# Sequential Redesign of a Minibinder against EngB

The target is the probable GTP-binding protein EngB from Bacteria.

Target sequence: MRHIQHIQFIGSFPQAPEETDLPEIAFVGRSNVGKSSAINALLARKKAARVSSRPGRTQGINMFMLDEQLLFVDLPGYGFAKVPVSVKNAWKGMMEGYLFGRSALKLVVVLVDGRHSAQKSDLQLLETFQREGVPHLVVSTKIDRIKRSKRAKHKRILQEGLGIKDIVSFSSETKEGVQKVWDVIEQAIIEP

Starting binder sequence: MYEIVVKYNPEELDSQLELVKYILKEIIELLKELKKKSKDKEVIKEFLERAKDILEEVEKNPDKNIEKYQIQLLKLRVAMYRNGIRVRIEEV

Predicted structure:
């Protein structure tokens, strides 16, 4: 596991900010998937950065600088209940503007709740990533809440429902999967 | 690698704009001190001028998009790091 000594919240951005010279690792997932807890577990920290909220708008792109060498990018959650079409379109535009054609973006960590079967919004996102060539890793969260005897079954159901072979099992509580996610991150940031 | 440490009290800062301004002011002062004792005076001078330029812009246009200033500060710190000057930000 990488030992991060300094973490600083850089800001919350309504659109993809100008690229810097640092590699970026982005995190996405349905609302309440445990994205903040997963990021904190990867950083070995207890607190998430504060995020400015704007009434009537989707939350922004939150960036954290790690040891002046790497950016973690916390993208807004998806799969919200009913929202106006203008909010859905703004979210889509922001996400596509960040995800497509951004050379600094080395990996998108897609978090899915390990307790549930495949969700349509997760499947749609993964199909888009596969079509557009967005490098990504699927991480199944909250596995500590699944009885140990049933974890292999839940994992298999998710793999089949999402049409993927590889999922990293992850728990913010037990730290399972933390090192494995870091191994993938480290490989992604050394690639041209 | 030189290291300059900016210490701040989050209870004394009311906004992200104030934090950006504070960090820039501290970087400027710490770079002035570093310049006095360093052999790398020209590199430090260049970053000192960049920090002053950003701070001047922030002060002239405080109602501008804070996101722009946050990115300018980040790019300055990355450039400094790659030239052997690390900026650490610590809460007190």
């Amino acid at each position: 596991m990488r030992h991060i000594q300094h973490i600083q919240f850089i800001g919350s951005f309504p659109q993809a900010p100008e690229e810097t010279d640092l590699p970026e690792i982005a995190f996405v997932g349905r609302s309440n998937v445990g994205k903040s807890s997963a990021i904190n577990a990867l950083l070995a920290r207890k607190k998430a950065a504060r995020v400015s909220s704007r009434p009537g708008r989707t939350q922004g792109i939150n960036m954290f600088m790690l040891d002046e060498q790497l950016l973690f990018v916390d993208l807004p959650g998806y799969g919200f209940a009913k929202v106006p079409v203008s909010v859905k379109n703004a979210w889509k535009g922001m996400m596509e503007g960040y995800l497509f054609g951004r050379s600094a973006l080395k990996l998108v960590v897609v978090l899915v709740d390990g307790r549930h079967s495949a969700q349509k919004s997760d499947l749609q996102l993964l199909e888009t990533f596969q079509r557009e060539g967005v490098p990504h890793l699927v991480v199944s969260t909250k596995i500590d809440r699944i009885k140990r005897s049933k974890r292999a079954k839940h994992k298999r159901i998710l793999q089949e429902g999402l049409g993927i072979k590889d999922i990293v099992s992850f728990s913010s509580e037990t730290k399972e999967g933390v090192q494995k996610v870091w191994d993938v991150i480290e490989q992604a940031i050394i690639e041209p | 690698m030189y290291e300059i440490v900016v210490k701040y009290n989050p209870e004394e800062l009311d906004s992200q704009l104030e934090l950006v301004k504070y960090i820039l002011k501290e970087i400027i002062e710490l770079l002035k001190e570093l310049k006095k004792k360093s052999k790398d005076k020209e590199v430090i001078k260049e970053f000192l001028e960049r920090a002053k330029d950003i701070l001047e812009e922030v002060e002239k246009n405080p109602d501008k998009n804070i996101e722009k200033y946050q990115i300018q500060l980040l790019k300055l710190r990355v450039a400094m790091y790659r030239n052997g000057i690390r900026v650490r930000i610590e809460e007190v």

Both the structures and the binding outcomes described here are computed, by scoring modelled interfaces, and none has been measured.

1. The first step combines two replacements in the binder, R82M/R88K, and the calculation strongly disfavors the pair. In the parent sequence, Arg82 on helix 3 forms a salt bridge with the target's Asp21 and also hydrogen-bonds to its backbone; Met82 keeps no steady contact. On strand 2, Arg88 rests against the target's His6, whereas Lys88 only grazes it. The loss of a positive charge facing Asp21 probably contributes, though the two changes are not separated. The parent sequence is retained.

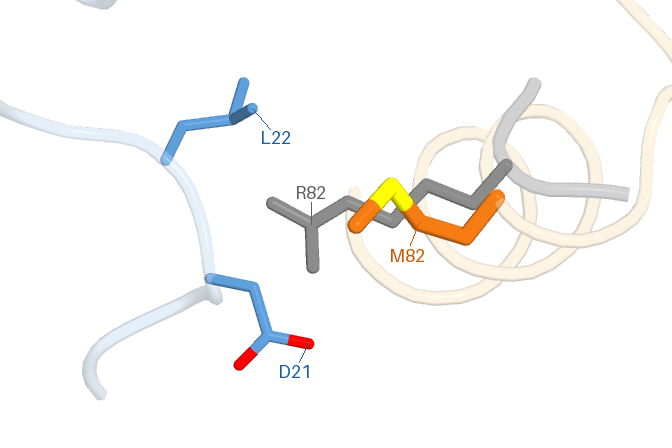
Close-up of R82M, with the old side chain in gray, the new one in orange and the target's Asp21 and Leu22 in blue. In every panel, a dashed line is a polar contact in that particular model; the text counts only contacts that most of the models share.

2. The next step is a single replacement on helix 3, V78L, and it is a better predicted binder than its parent. Val78 touches only the target's Leu22; Leu78 reaches Thr20, Leu22 and Glu68. Nearby, the binder's Lys75 gains contact with Glu18 and a hydrogen bond to the backbone of Glu19, while Arg77 loses its salt bridge with Glu68 and Tyr81 its hydrogen bond to Gln69. The larger aliphatic side chain likely covers more of the nonpolar surface around Leu22. V78L is carried forward and defines the new parent sequence.

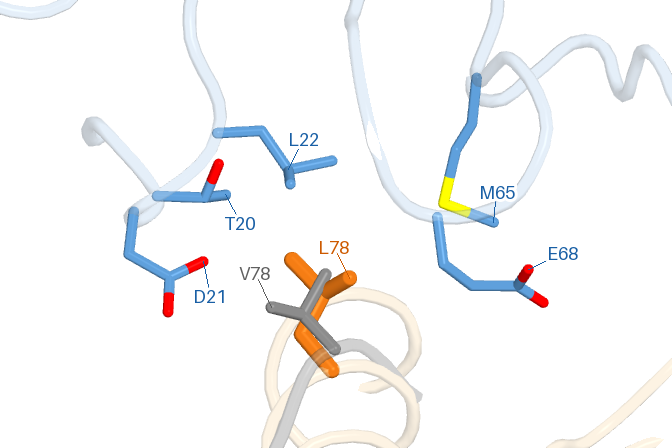
Close-up of V78L, with the target's Thr20, Asp21, Leu22, Met65 and Glu68.

3. Y81R/I89L changes one residue on helix 3 and one on strand 2, and the modelled interface deteriorates. Tyr81 lies against the target's Glu68; Arg81 stays there and adds a salt bridge and a hydrogen bond to the backbone of the same residue. Leu89, however, has only a marginal contact with Gln8, which Ile89 covers more fully, and the binder's Leu78 and Arg86 no longer pack against Glu68. The new charge pairing apparently does not repay these losses, but the share of each replacement is unknown. The parent sequence stands.

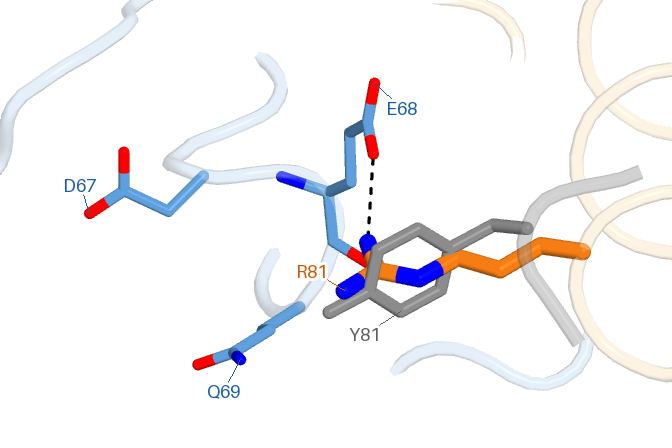
Close-up of Y81R, with the target's Asp67, Glu68 and Gln69.

4. E67L, near the start of the interface on helix 3, brings a large predicted loss. Glu67 lies against the target's Phe13 and Pro14; Leu67 keeps Phe13 but gives up Pro14, and the binder's Arg88 loses its hydrogen bond to His6. A nonpolar side chain might seem suited to these neighbors, so the contacts account for the size of the loss only in part. The replacement is not kept.

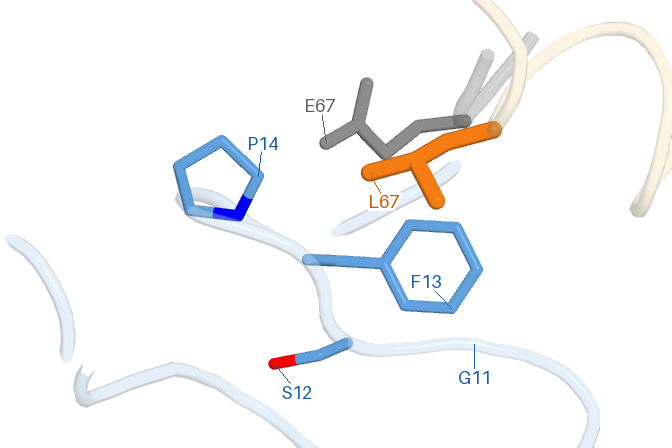
Close-up of E67L, with the target's Gly11, Ser12, Phe13 and Pro14.

5. At position 78 on helix 3, L78F is strongly disfavored by the calculation. Leu78 fits against the target's Thr20, Leu22 and Glu68, but with Phe78 the model does not settle on a reliable placement, so no new contacts can be compared. One plausible reading is that the bulkier aromatic ring is poorly accommodated here. Leu78 remains in the parent sequence.

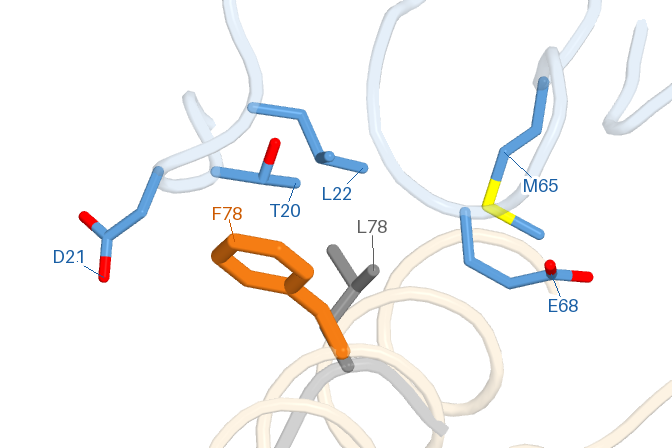
Close-up of L78F, with the target's Thr20, Asp21, Leu22, Met65 and Glu68.

6. Q70K/L78E places two charged residues on helix 3 and is a far poorer predicted binder. In the parent sequence, Gln70 makes only light contact with the target's Ile10, Gly11, Ser12 and Phe13, while Leu78 is firmly engaged with Thr20, Leu22 and Glu68. The modelled variant has no dependable interface to set against this. Glu78 would bring negative charge close to the target's own Glu68, a likely handicap, although the contribution of Lys70 cannot be told apart. Neither change is adopted.

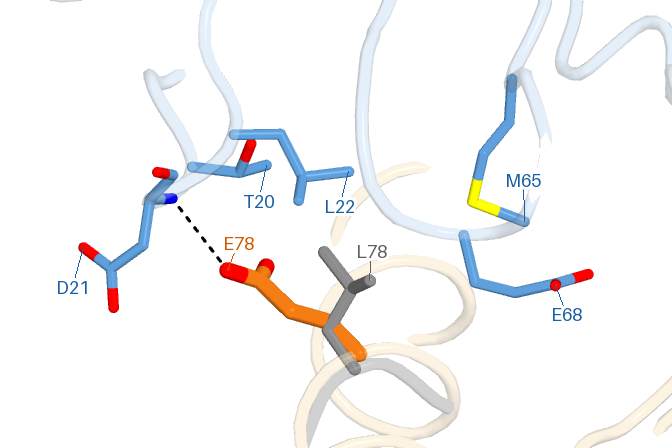
Close-up of L78E, with the target's Thr20, Asp21, Leu22, Met65 and Glu68.

7. Y81N, again on helix 3, gives a predicted loss of moderate size. Tyr81 packs against the target's Glu68, and the smaller Asn81 scarcely reaches it. The binder's Arg77 regains a salt bridge with Glu68, yet Lys75 loses its contact with Thr20 and Leu78 its contact with Glu68. The loss of the broad aromatic surface is a reasonable explanation. Tyr81 stays.

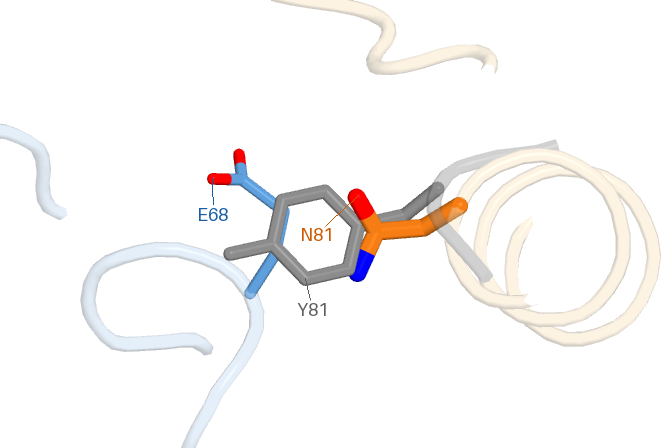
Close-up of Y81N, with the target's Glu68.

8. E67A/K75L alters two helix 3 positions, and a large predicted loss follows. The parent sequence has Glu67 against the target's Phe13 and Pro14, and Lys75 touching Glu18 and Thr20, with a salt bridge to Glu18 and a hydrogen bond to the backbone of Glu19. The variant yields no trustworthy arrangement of its own. Leu75 cannot pair with the acidic Glu18, which probably matters, but the effect of Ala67 is not isolated. Both replacements are set aside.

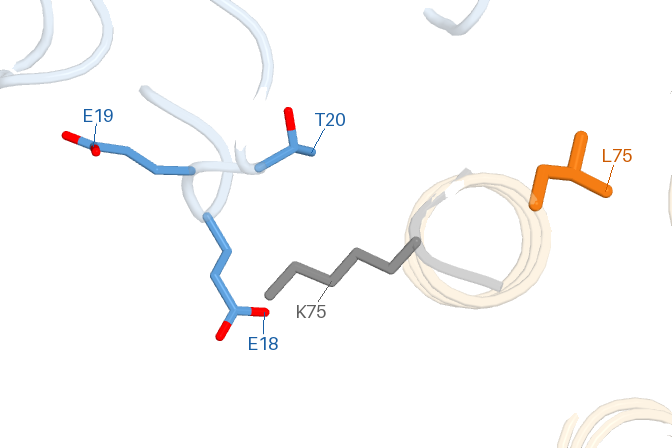
Close-up of K75L, laid onto the earlier design's pose, with the target's Glu18, Glu19 and Thr20.

9. Y81R is now tested alone, and it too is a poorer predicted binder than the parent sequence. Arg81 still packs against the target's Glu68 and forms a salt bridge with it. Elsewhere in the binder, Leu78 loses its contact with Glu68, and Arg88 loses both its packing and its hydrogen bond to His6. The replacement is therefore unfavorable without I89L; here, an added opposite charge seems not to make up for the missing aromatic ring. Tyr81 is retained.

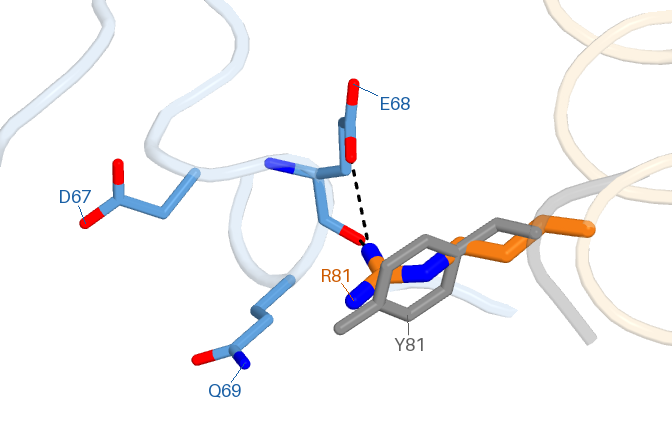
Close-up of Y81R alone, with the target's Asp67, Glu68 and Gln69.

10. L78H/R86K pairs a helix 3 change with one on strand 2, and the modelled interface deteriorates sharply. His78 still packs on the target's Leu22 and gains a hydrogen bond to the backbone of Glu68, but it gives up Thr20. Lys86 remains against Glu68 without the salt bridges that Arg86 makes to Asp67 and Glu68. A more polar residue beside Leu22 and weaker charge pairing may both contribute; the step cannot apportion the loss. The parent sequence is unchanged.

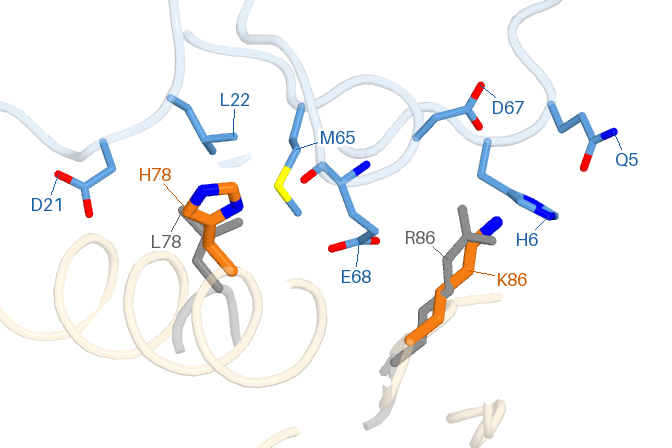
Close-up of L78H/R86K, with the target's Gln5, His6, Asp21, Leu22, Met65, Asp67 and Glu68.

11. L74V shortens an aliphatic side chain on helix 3, and the calculation finds it essentially equivalent to its parent. Leu74 touches the target's Ile10, Thr20 and Met65; Val74 keeps only Ile10, and the binder's Lys75 loses its contact with Thr20 and its hydrogen bond to the backbone of Glu19. These losses would suggest a poorer result, so the contacts do not explain the near tie. With no clear gain, Leu74 is kept.

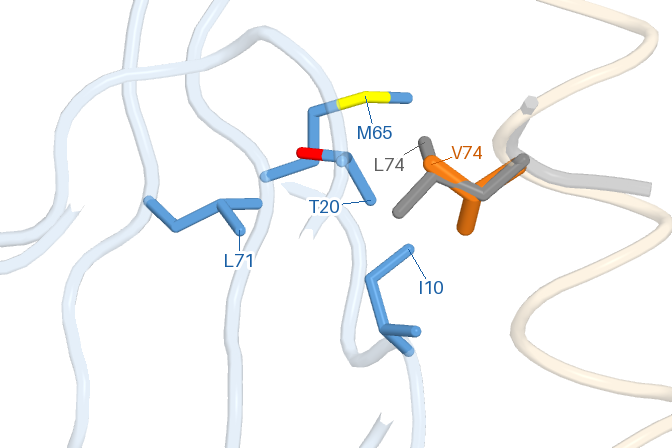
Close-up of L74V, with the target's Ile10, Thr20, Met65 and Leu71.

12. E67W/R86N is disfavored by the calculation. Trp67 holds the target's Phe13 and Pro14 and adds Gln15, so contact at this end of helix 3 actually widens. On strand 2, Asn86 barely meets Glu68 and lacks the salt bridges of Arg86 to Asp67 and Glu68. The binder's Ile71 also loses Phe13, and Lys75 loses Glu18 and the backbone of Glu19. Removing the positive charge at 86 is a likely part of the cause, but the pair is not resolved. Neither replacement is carried forward.

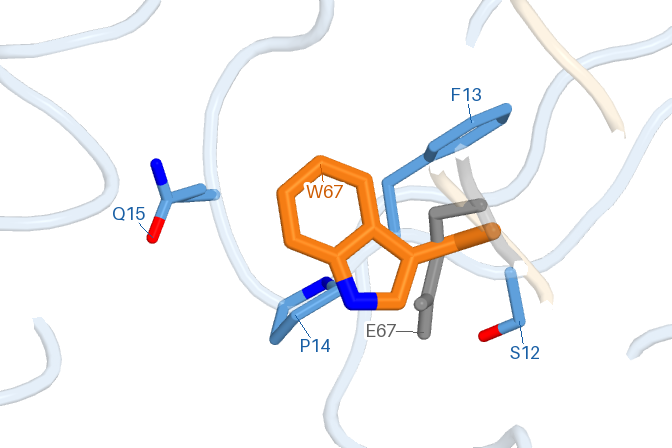
Close-up of E67W, with the target's Ser12, Phe13, Pro14 and Gln15.

13. I54L/R77Q joins a replacement on helix 2 to one on helix 3, and the pair is a better predicted binder. Position 54 has no steady contact with the target before or after. Gln77 preserves the hydrogen bond that Arg77 makes to the target's Gln8, so a neutral polar side chain suffices for that contact. The binder's Lys75 loses its hydrogen bond to the backbone of Glu19, and no new contact accounts for the gain. Which replacement is responsible remains open. Both are carried forward in a new parent sequence.

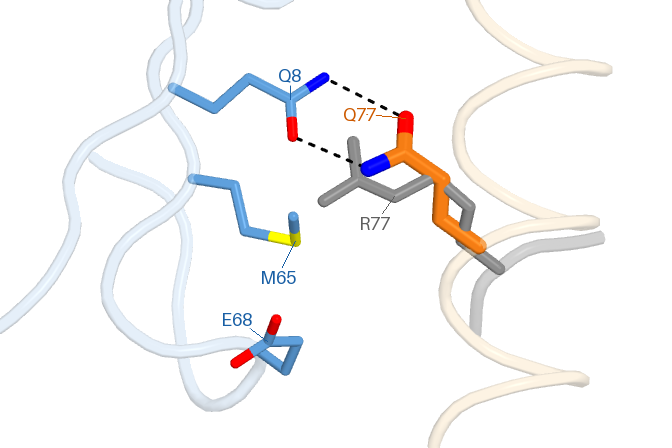
Close-up of R77Q, with the target's Gln8, Met65 and Glu68.

14. K75Y, on helix 3, is a far poorer predicted binder. Lys75 packs on the target's Glu18 and Thr20 and forms a salt bridge with Glu18. Tyr75 keeps Thr20 and makes hydrogen bonds to Glu18 and to the backbone of Glu19, but it carries no positive charge. The result suggests that these hydrogen bonds do not replace the salt bridge. Lys75 stays.

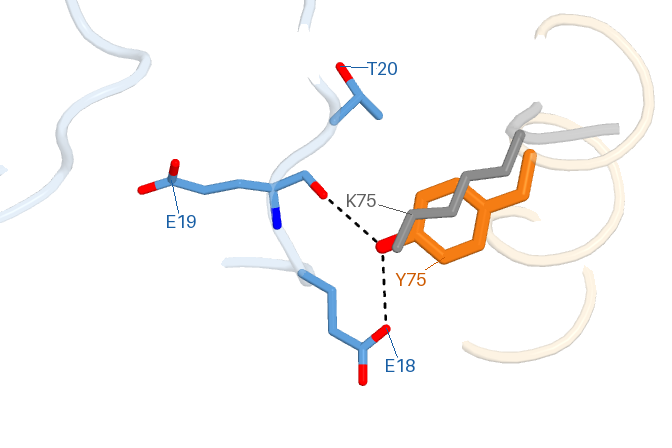
Close-up of K75Y, with the target's Glu18, Glu19 and Thr20.

15. L78F/V87I returns to position 78 and adds a change on strand 2; the outcome is a large predicted loss. Phe78 packs on the target's Asp21 and Leu22, giving up the contacts of Leu78 with Thr20 and Glu68. Residue 87 only brushes Glu68 in either form, and the binder's Gln70 loses Phe13. As with L78F alone, the aromatic side chain appears ill suited to this site. The parent sequence is not replaced.

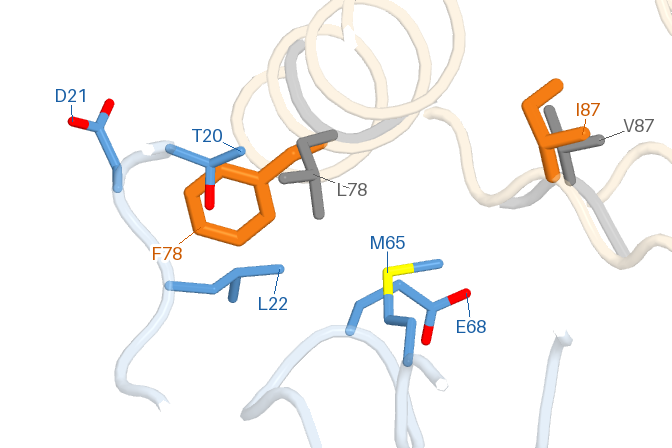
Close-up of L78F/V87I, with the target's Thr20, Asp21, Leu22, Met65 and Glu68.

The overall best is thus the sequence from step 13, which carries V78L, I54L and R77Q and shows a large predicted gain over the starting binder.

Final binder sequence: MYEIVVKYNPEELDSQLELVKYILKEIIELLKELKKKSKDKEVIKEFLERAKDLLEEVEKNPDKNIEKYQIQLLKLQLAMYRNGIRVRIEEV

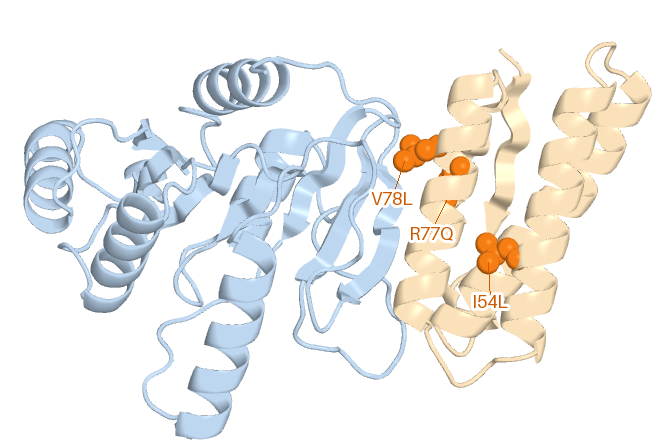
The whole final complex, with the target in pale blue, the binder in pale orange and the side chains that differ from the start as orange spheres.

Taken together, the predictions favor a binder whose helix 3 carries most of the interface, supported by strand 2. Position 78 wants a mid-sized aliphatic residue against the target's Leu22: leucine surpasses valine, while every variant with phenylalanine, glutamate or histidine there fares much worse. Position 75 calls for a positive charge facing Glu18, since tyrosine alone is strongly disfavored. Position 81 favors tyrosine beside Glu68 over either arginine or asparagine. Glutamate is the best residue tried at 67, near Phe13 and Pro14, although its contacts do not fully show why.

Other lessons are less certain. Arginines at 82 and 86 suit the acidic Asp21, Asp67 and Glu68, but their replacements were tested only alongside other changes. Position 74 tolerates leucine or valine, and glutamine at 77 maintains the contact with Gln8. What the predictions advise against is removing positive charge opposite the target's acidic residues, or placing aromatic, polar or acidic side chains at 78.